# Design review: a minibinder for a Micrococcaceae alpha/beta fold hydrolase

The surface that the binder covered on this Micrococcaceae alpha/beta fold hydrolase consisted of helices and loops rich in leucine, valine and proline, along with several arginines and lysines. The binder had 68 residues and three helices. All structures and outcomes came from a model's predictions of the interface, and nothing was measured in a laboratory.

Target sequence: MTTLFLTGGGLPGWIWDQVRAYVREGTEVVQFPDGTGTLKEHAQLVIEAMPPGEEQVTLVAHSVSATVAAQVASMVPRRLDGVLLISSLLPPRGKSLVDVLPLVGPKLVAPQLVKSGLKLSERRIRAMLPGVAEVVIDKLLREMGAFSGQVLADATGEPQWPARRGYVLTTQDTAVPAGMQSRVAKRFDATIYQLETGHLPMLTKARELARIIERFNS

Starting binder: GKEDLTPEEKAKFAKAKAKVLKFFDIVLDSMGPGLGKEQAAKDKKMFLEYIEKNPRAVIKYAEKYMED

Predicted starting complex, target first:
């Protein structure tokens, strides 16, 4: 079983290195373009990373990359054996992530979001990484880009989710509040796994996250 | 507006407003260097004005998307 990691927030793929060292099955990290590209183009990159033929995969999607997982589930649902969401927001069927913003929010932010992309500030990144070595934080800040704003503004297709669905709820998350995560996990009809950490569990709780992934895959 | 709210609705609105504004601040702060500070302040001011004029919509949003 191949597990594909989808990285949100413009974060570099190596953030998964520690988790991948503990996961026994084959793993791949999908690399997205810096701050550009449509939702369909991002979903196509995920599809191109799948093994050839009809072999199914498990998707592990962090944060805003859950909307890419939803688009993949609308395009090639038969290729998915499971989907595990981490610290994620998920749009309603046929809507965009921008549509989850409160009230008039979509009108205010959508054009600006397409121009700027989504990028966590240095201050927020540092606050999410207590106990992480400074050399790792410096590398992350140097290498991170933006997540495409067009992906966040594009409406998803109609996802057909696999039966195996999980959600890793990060209880101390300051980027996606736990209460919003709980609502997403319920709408996603997921098995909930909790971690007492912030938005970046692959860096702060890599061993525990890998154990959850192994349980989800077993 | 707000003069139409029951005491229960006023309490719900206060809680919902706090949660919604906090999340909107996170969104504005996560837009990259392309979003200027002046524009973010304008967006926040307009959003605050909308919230005050639409309290029941704010309550409904928080109930739908924001568990305690």
């Amino acid at each position: 079983m191949t597990t594909l990691f989808l990285t949100g927030g413009g974060l570099p793929g190596w953030i998964w290195d520690q988790v991948r060292a503990y996961v026994r099955e084959g793993t791949e990290v999908v690399q997205f373009p810096d701050g550009t590209g449509t939702l369909k183009e991002h979903a196509q990159l995920v599809i191109e990373a799948m093994p050839p033929g009809e072999e199914q995969v498990t998707l592990v999607a962090h944060s805003v990359s859950a909307t890419v997982a939803a688009q993949v589930a609308s395009m090639v649902p038969r290729r998915l054996d499971g989907v595990l969401l981490i610290s994620s927001l998920l749009p309603p069927r046929g809507k965009s992530l921008v549509d989850v913003l409160p009230l008039v929010g979509p009108k205010l932010v959508a054009p600006q979001l397409v121009k700027s992309g989504l990028k966590l500030s240095e201050r927020r990144i540092r606050a999410m990484l207590p106990g992480v070595a400074e050399v790792v934080i410096d590398k992350l800040l140097r290498e991170m880009g933006a997540f495409s704003g067009q992906v966040l503004a594009d409406a998803t297709g109609e996802p057909q989710w696999p039966a195996r669905r999980g959600y890793v709820l990060t209880t101390q998350d300051t980027a996606v509040p736990a209460g919003m995560q709980s609502r997403v996990a319920k709408r996603f009809d997921a098995t909930i796994y909790q971690l007492e950490t912030g938005h970046l569990p692959m860096l702060t709780k890599a061993r525990e996250l890998a154990r959850i992934i192994e349980r989800f895959n077993s | 507006g707000k003069e139409d709210l029951t005491p229960e609705e006023k309490a719900k609105f206060a809680k919902a407003k706090a949660k919604v504004l906090k999340f909107f601040d996170i969104v504005l702060d996560s837009m990259g260097p392309g979003l200027g500070k002046e524009q973010a302040a304008k967006d926040k001011k307009m959003f605050l004005e909308y919230i005050e004029k639409n309290p029941r919509a704010v309550i409904k949003y928080a109930e739908k998307y924001m568990e305690d």

Each round tested one binder mutation on the best design so far.

## The target's V100–L108 stretch and L118 loop

Round 1 made F47I in binder helix 2, where the phenylalanine lay against target P102, L103 and V104. The mutation was predicted to destabilize the complex. Isoleucine only grazed target V104 and L108, suggesting that a shorter, branched side chain could not cover the same surface as the ring.

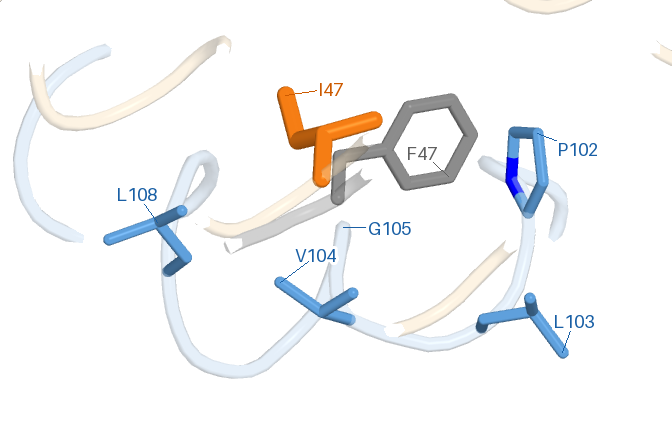
F47I beside target P102, L103, V104 and L108, with the old side chain gray, the new one orange and target residues blue. Dashes in these pictures mark polar contacts in a single prediction; some don't hold up in repeat predictions, and the text doesn't count them.

Round 2 tried Y61L in helix 3. The tyrosine touched target V100, L101 and P102 and hydrogen-bonded to the V100 backbone. Computed binding went down sharply. Leucine kept only P102, and binder V20, F23 and V27 also lost contacts. Both ring and hydroxyl may have mattered, since the mutation removed them together.

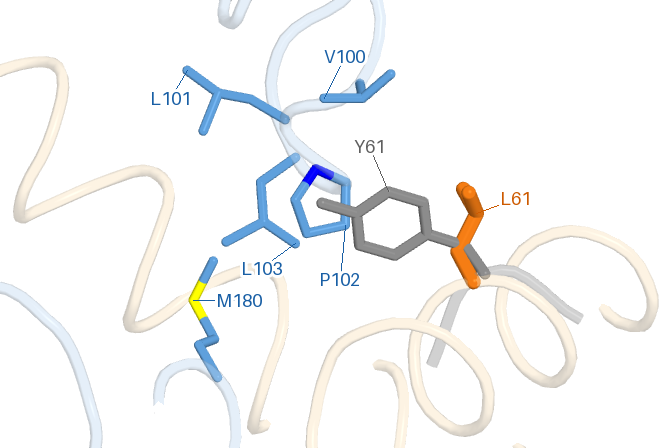
Y61L beside target V100, L101 and P102.

In round 3, S30Y replaced a helix 1 serine that touched target L118 and shared a backbone hydrogen bond with target K119. The calculation disfavored it. Tyrosine kept both interactions and added target L120 and A175, but binder F47, Y50 and V58 lost contacts around target L103 and V104. Fitting the ring may have shifted the binder at a net cost.

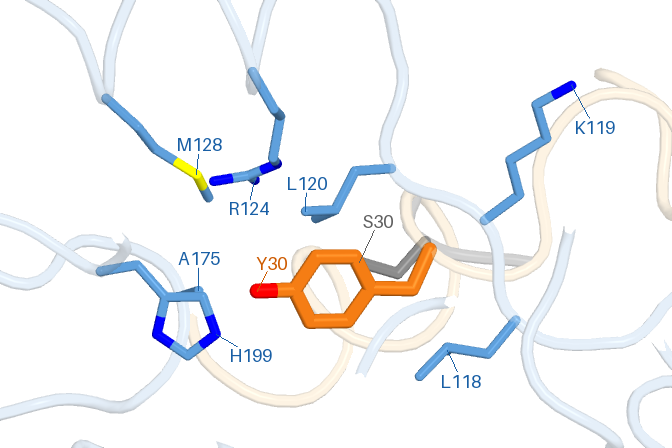
S30Y near target L118, K119, L120 and A175.

## The target's R183 helix and V104–L113 helical surface

Round 4 introduced E67D near the binder's C-terminus. The glutamate contacted target R183, hydrogen-bonded to target S182 and, backbone to backbone, to G179, and formed a salt bridge with target K186. The mutation was predicted to boost binding and was carried forward. Aspartate preserved these interactions and added a salt bridge to R183, which also gained a hydrogen bond from the backbone of binder K64. The shorter side chain probably placed its charge better between the basic residues.

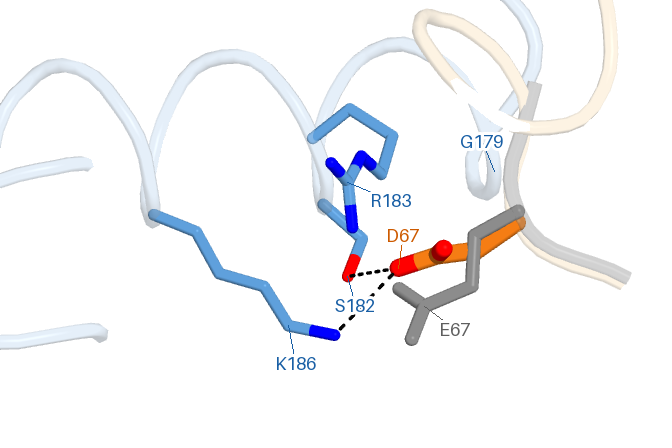
E67D among target G179, S182, R183 and K186.

Round 5 tested M46W at a helix 2 methionine resting on target L108. It was strongly disfavored by the calculation. Tryptophan reached target V104 as well, while the contacts of binder F23 and F47 rearranged. The rigid indole may have disturbed packing that flexible methionine allowed.

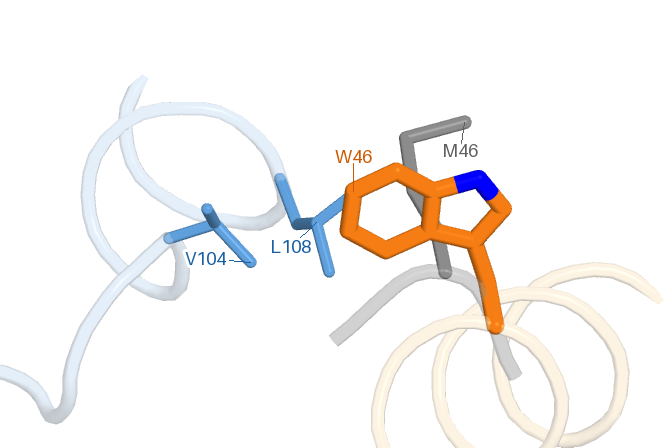
M46W next to target V104 and L108.

Round 6 made M31I in the loop after helix 1, where methionine touched target V109, Q112 and L113. Computed binding went up, and M31I joined E67D in the best design so far. Isoleucine kept Q112 and L113, lost V109 and gained nothing, so the contacts did not explain the result. Its branched side chain might have steadied the loop.

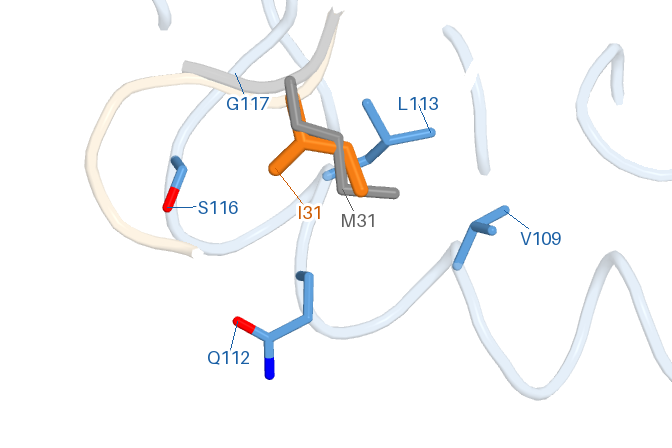
M31I beside target V109, Q112 and L113.

## Around target R124, L103 and Q112

Round 7 applied D29E to a helix 1 aspartate that formed salt bridges with target R123 and R124. Computed binding stayed about level, and D29 was retained. Glutamate kept both bridges, lay against R124 and hydrogen-bonded to target S121. Either acid apparently supplied the charge pairing.

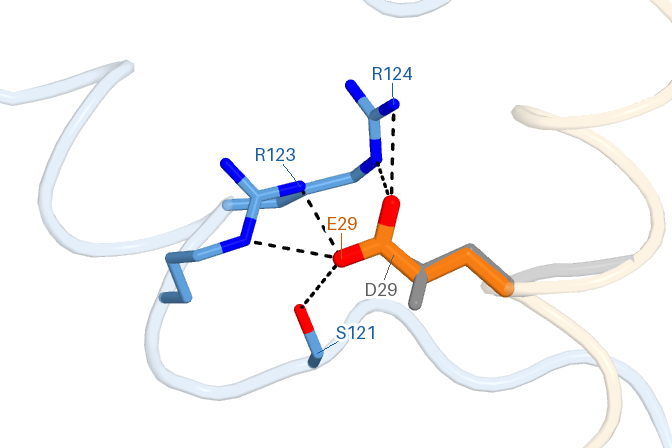
D29E with target S121, R123 and R124.

In round 8, Y50H changed a helix 2 tyrosine lying on target L103 and V104. The calculation had no clear preference, so Y50 stayed. Histidine touched only V104, suggesting that this position's contact with L103 contributed little.

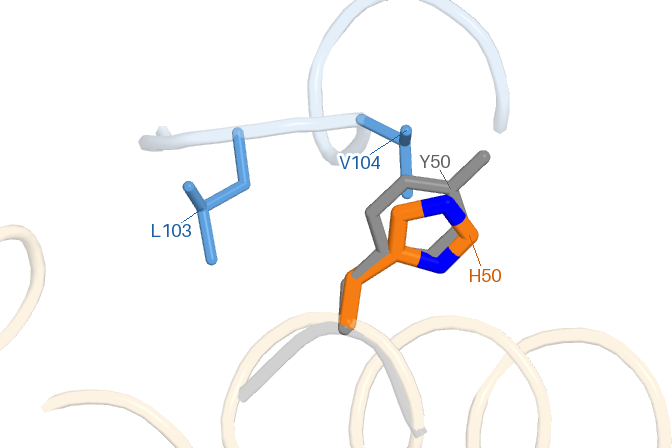
Y50H beside target L103 and V104.

Round 9, I26V, shortened a helix 1 side chain that met target A175 and P177. Predicted stability was essentially unchanged, and the mutation was set aside. Valine kept A175 and traded P177 for target R124. Gains and losses elsewhere may have cancelled out.

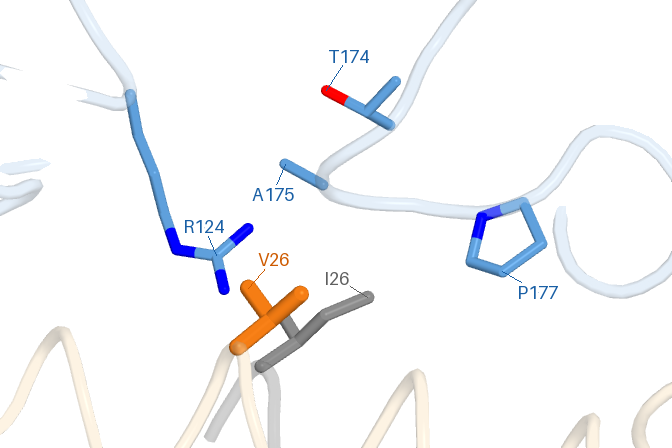
I26V near target R124, A175 and P177.

Round 10 tried L35I at a loop leucine in contact with target Q112. It was neither favored nor disfavored by the calculation, and L35 remained. Isoleucine made the same contact, which probably depended little on where the side chain branched.

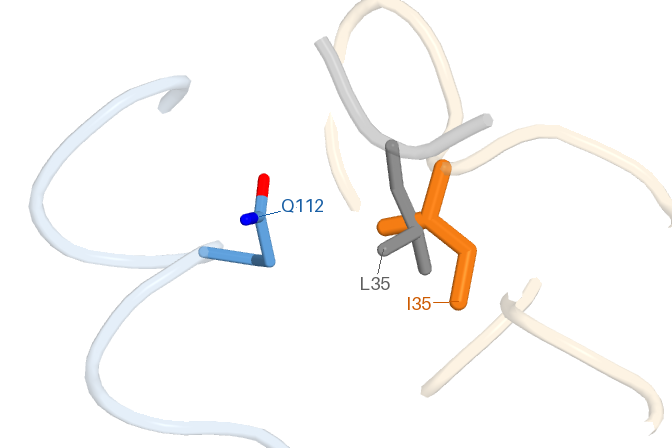
L35I next to target Q112.

Round 11 returned to the tyrosine over target L103 and V104 with Y50F. Predicted binding held steady, and the mutation was not adopted. Phenylalanine retained both contacts, so the hydroxyl appeared dispensable.

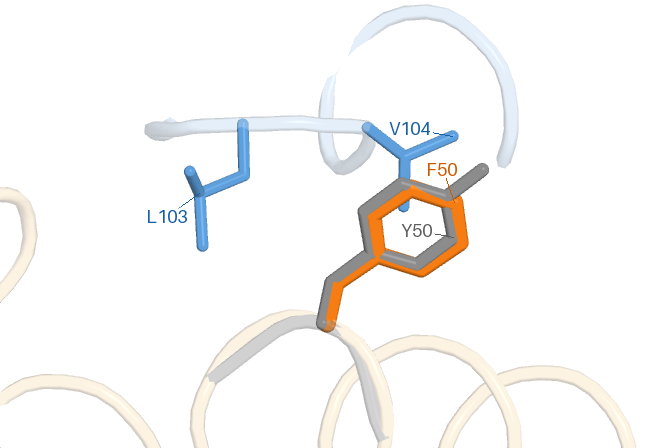
Y50F against target L103 and V104.

## Binder helix 1 against target L101

Round 12, F24Y, added a hydroxyl to a ring that touched target L101, L108 and V109. This was predicted to destabilize the complex severely. Tyrosine kept only V109. The likely cause was a polar group forced among nonpolar side chains, with little room and no hydrogen-bond partner.

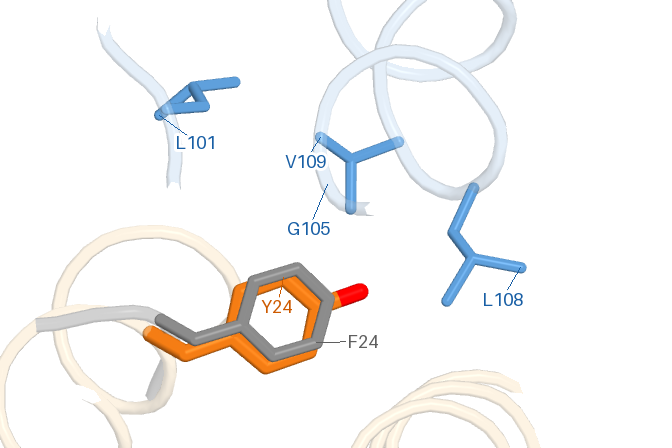
F24Y among target L101, G105, L108 and V109.

Round 13 made F23V where the phenylalanine spanned target L89, L101, P177 and M180. Computed binding fell steeply. Valine reached only target P102 and M180 and was presumably too small to bridge these separate segments of the target.

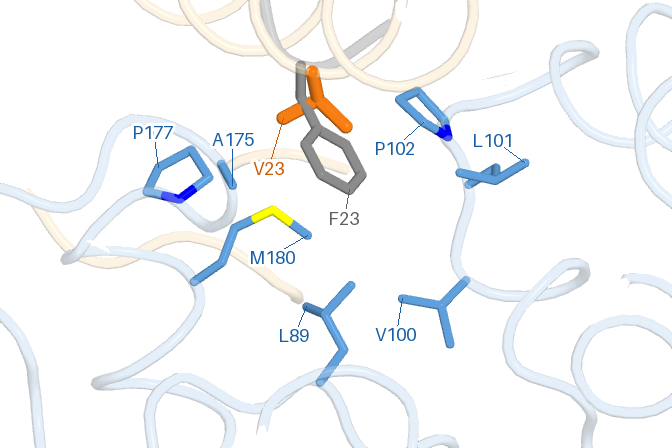
F23V with target L89, L101, P102, P177 and M180.

In round 14, V27W replaced a valine nestled against target L101 and V109. The calculation disfavored it by a wide margin. Tryptophan touched target V64, L101 and L118 and hydrogen-bonded to the target A175 backbone. However, binder F23 lost target L89, and binder F24 lost target L108 and V109. The added bulk seemed to displace both neighboring rings.

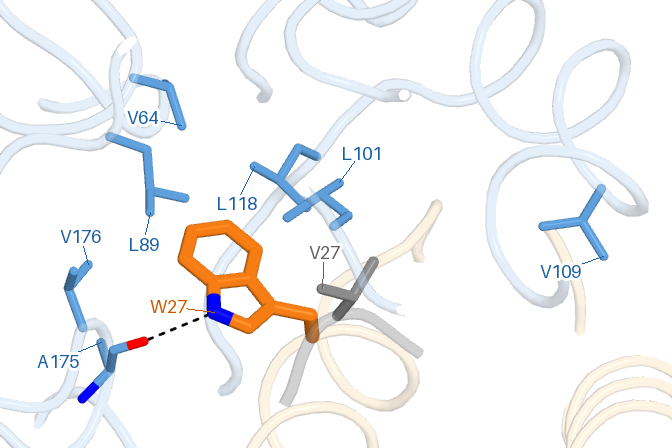
V27W amid target V64, L101, V109, L118 and A175.

## Contacts at target G117 and P102

Round 15 tested G32T at a loop glycine whose backbone hydrogen-bonded to that of target G117. The mutation was predicted to diminish binding. Threonine made no consistent contact with the target. Glycine can adopt backbone angles that threonine resists, and the bond may have required them.

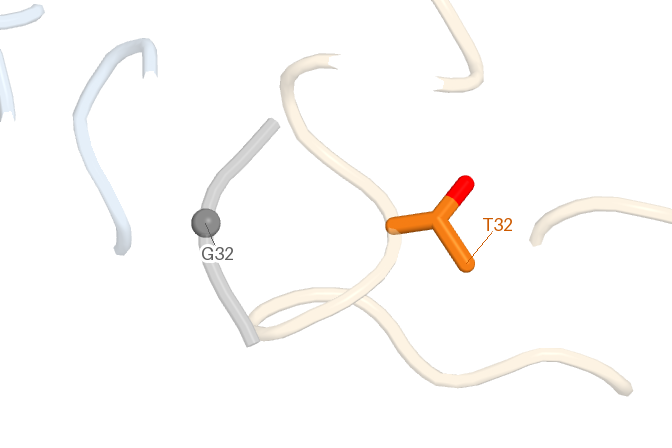
G32T, with the old binder laid onto the new pose and no target residue close enough to draw.

Round 16 repeated F47I, now with E67D and M31I present and the ring touching target P102, G105 and L108. Computed binding dropped heavily. Isoleucine held only L108, and binder F24, I26 and V27 each lost a contact. As in round 1, the ring's reach seemed hard to replace.

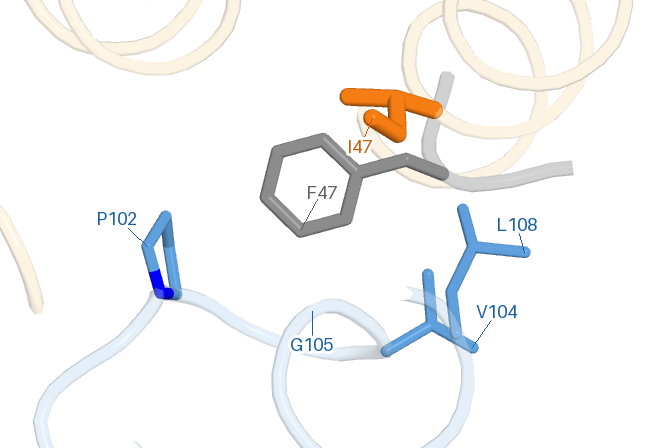
F47I near target P102, V104, G105 and L108.

## The whole interface

The best design overall was E67D+M31I. The calculation favored it greatly over the start, and its interface was predicted with confidence.

Final binder: GKEDLTPEEKAKFAKAKAKVLKFFDIVLDSIGPGLGKEQAAKDKKMFLEYIEKNPRAVIKYAEKYMDD

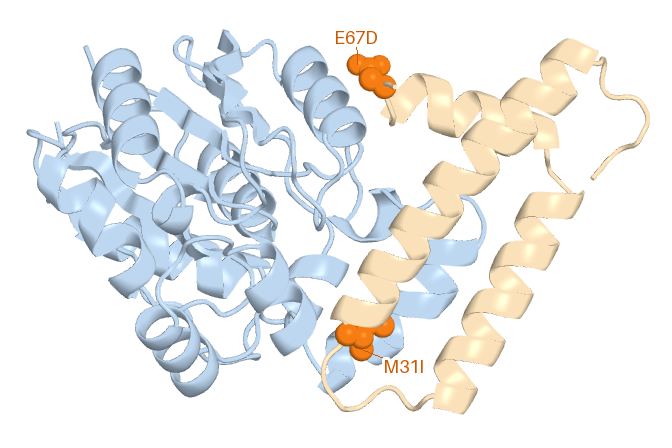
The final complex, with the target pale blue, the binder pale orange and binder I31 and D67 as orange spheres.

The predictions favored an interface carried by binder aromatics on the target's nonpolar surface: phenylalanines at positions 23, 24 and 47, and a tyrosine at 61 bonded to the target V100 backbone. Beside them, valine at 27 and methionine at 46 were preferred to tryptophan. Near the target's L113–K119 segment, the favored binder residues were serine at 30, isoleucine at 31 and glycine at 32.

The target's basic patches were paired with acids. Aspartate was favored at binder position 67, facing target R183 and K186, while either acid served at 29. Binder positions 26, 35 and 50 tolerated the modest substitutions tried. The predictions argued against swapping the rings at 23, 47 or 61 for aliphatic side chains, adding a hydroxyl at 24, or placing large aromatics at 27, 30 or 46, even when those reached more of the target.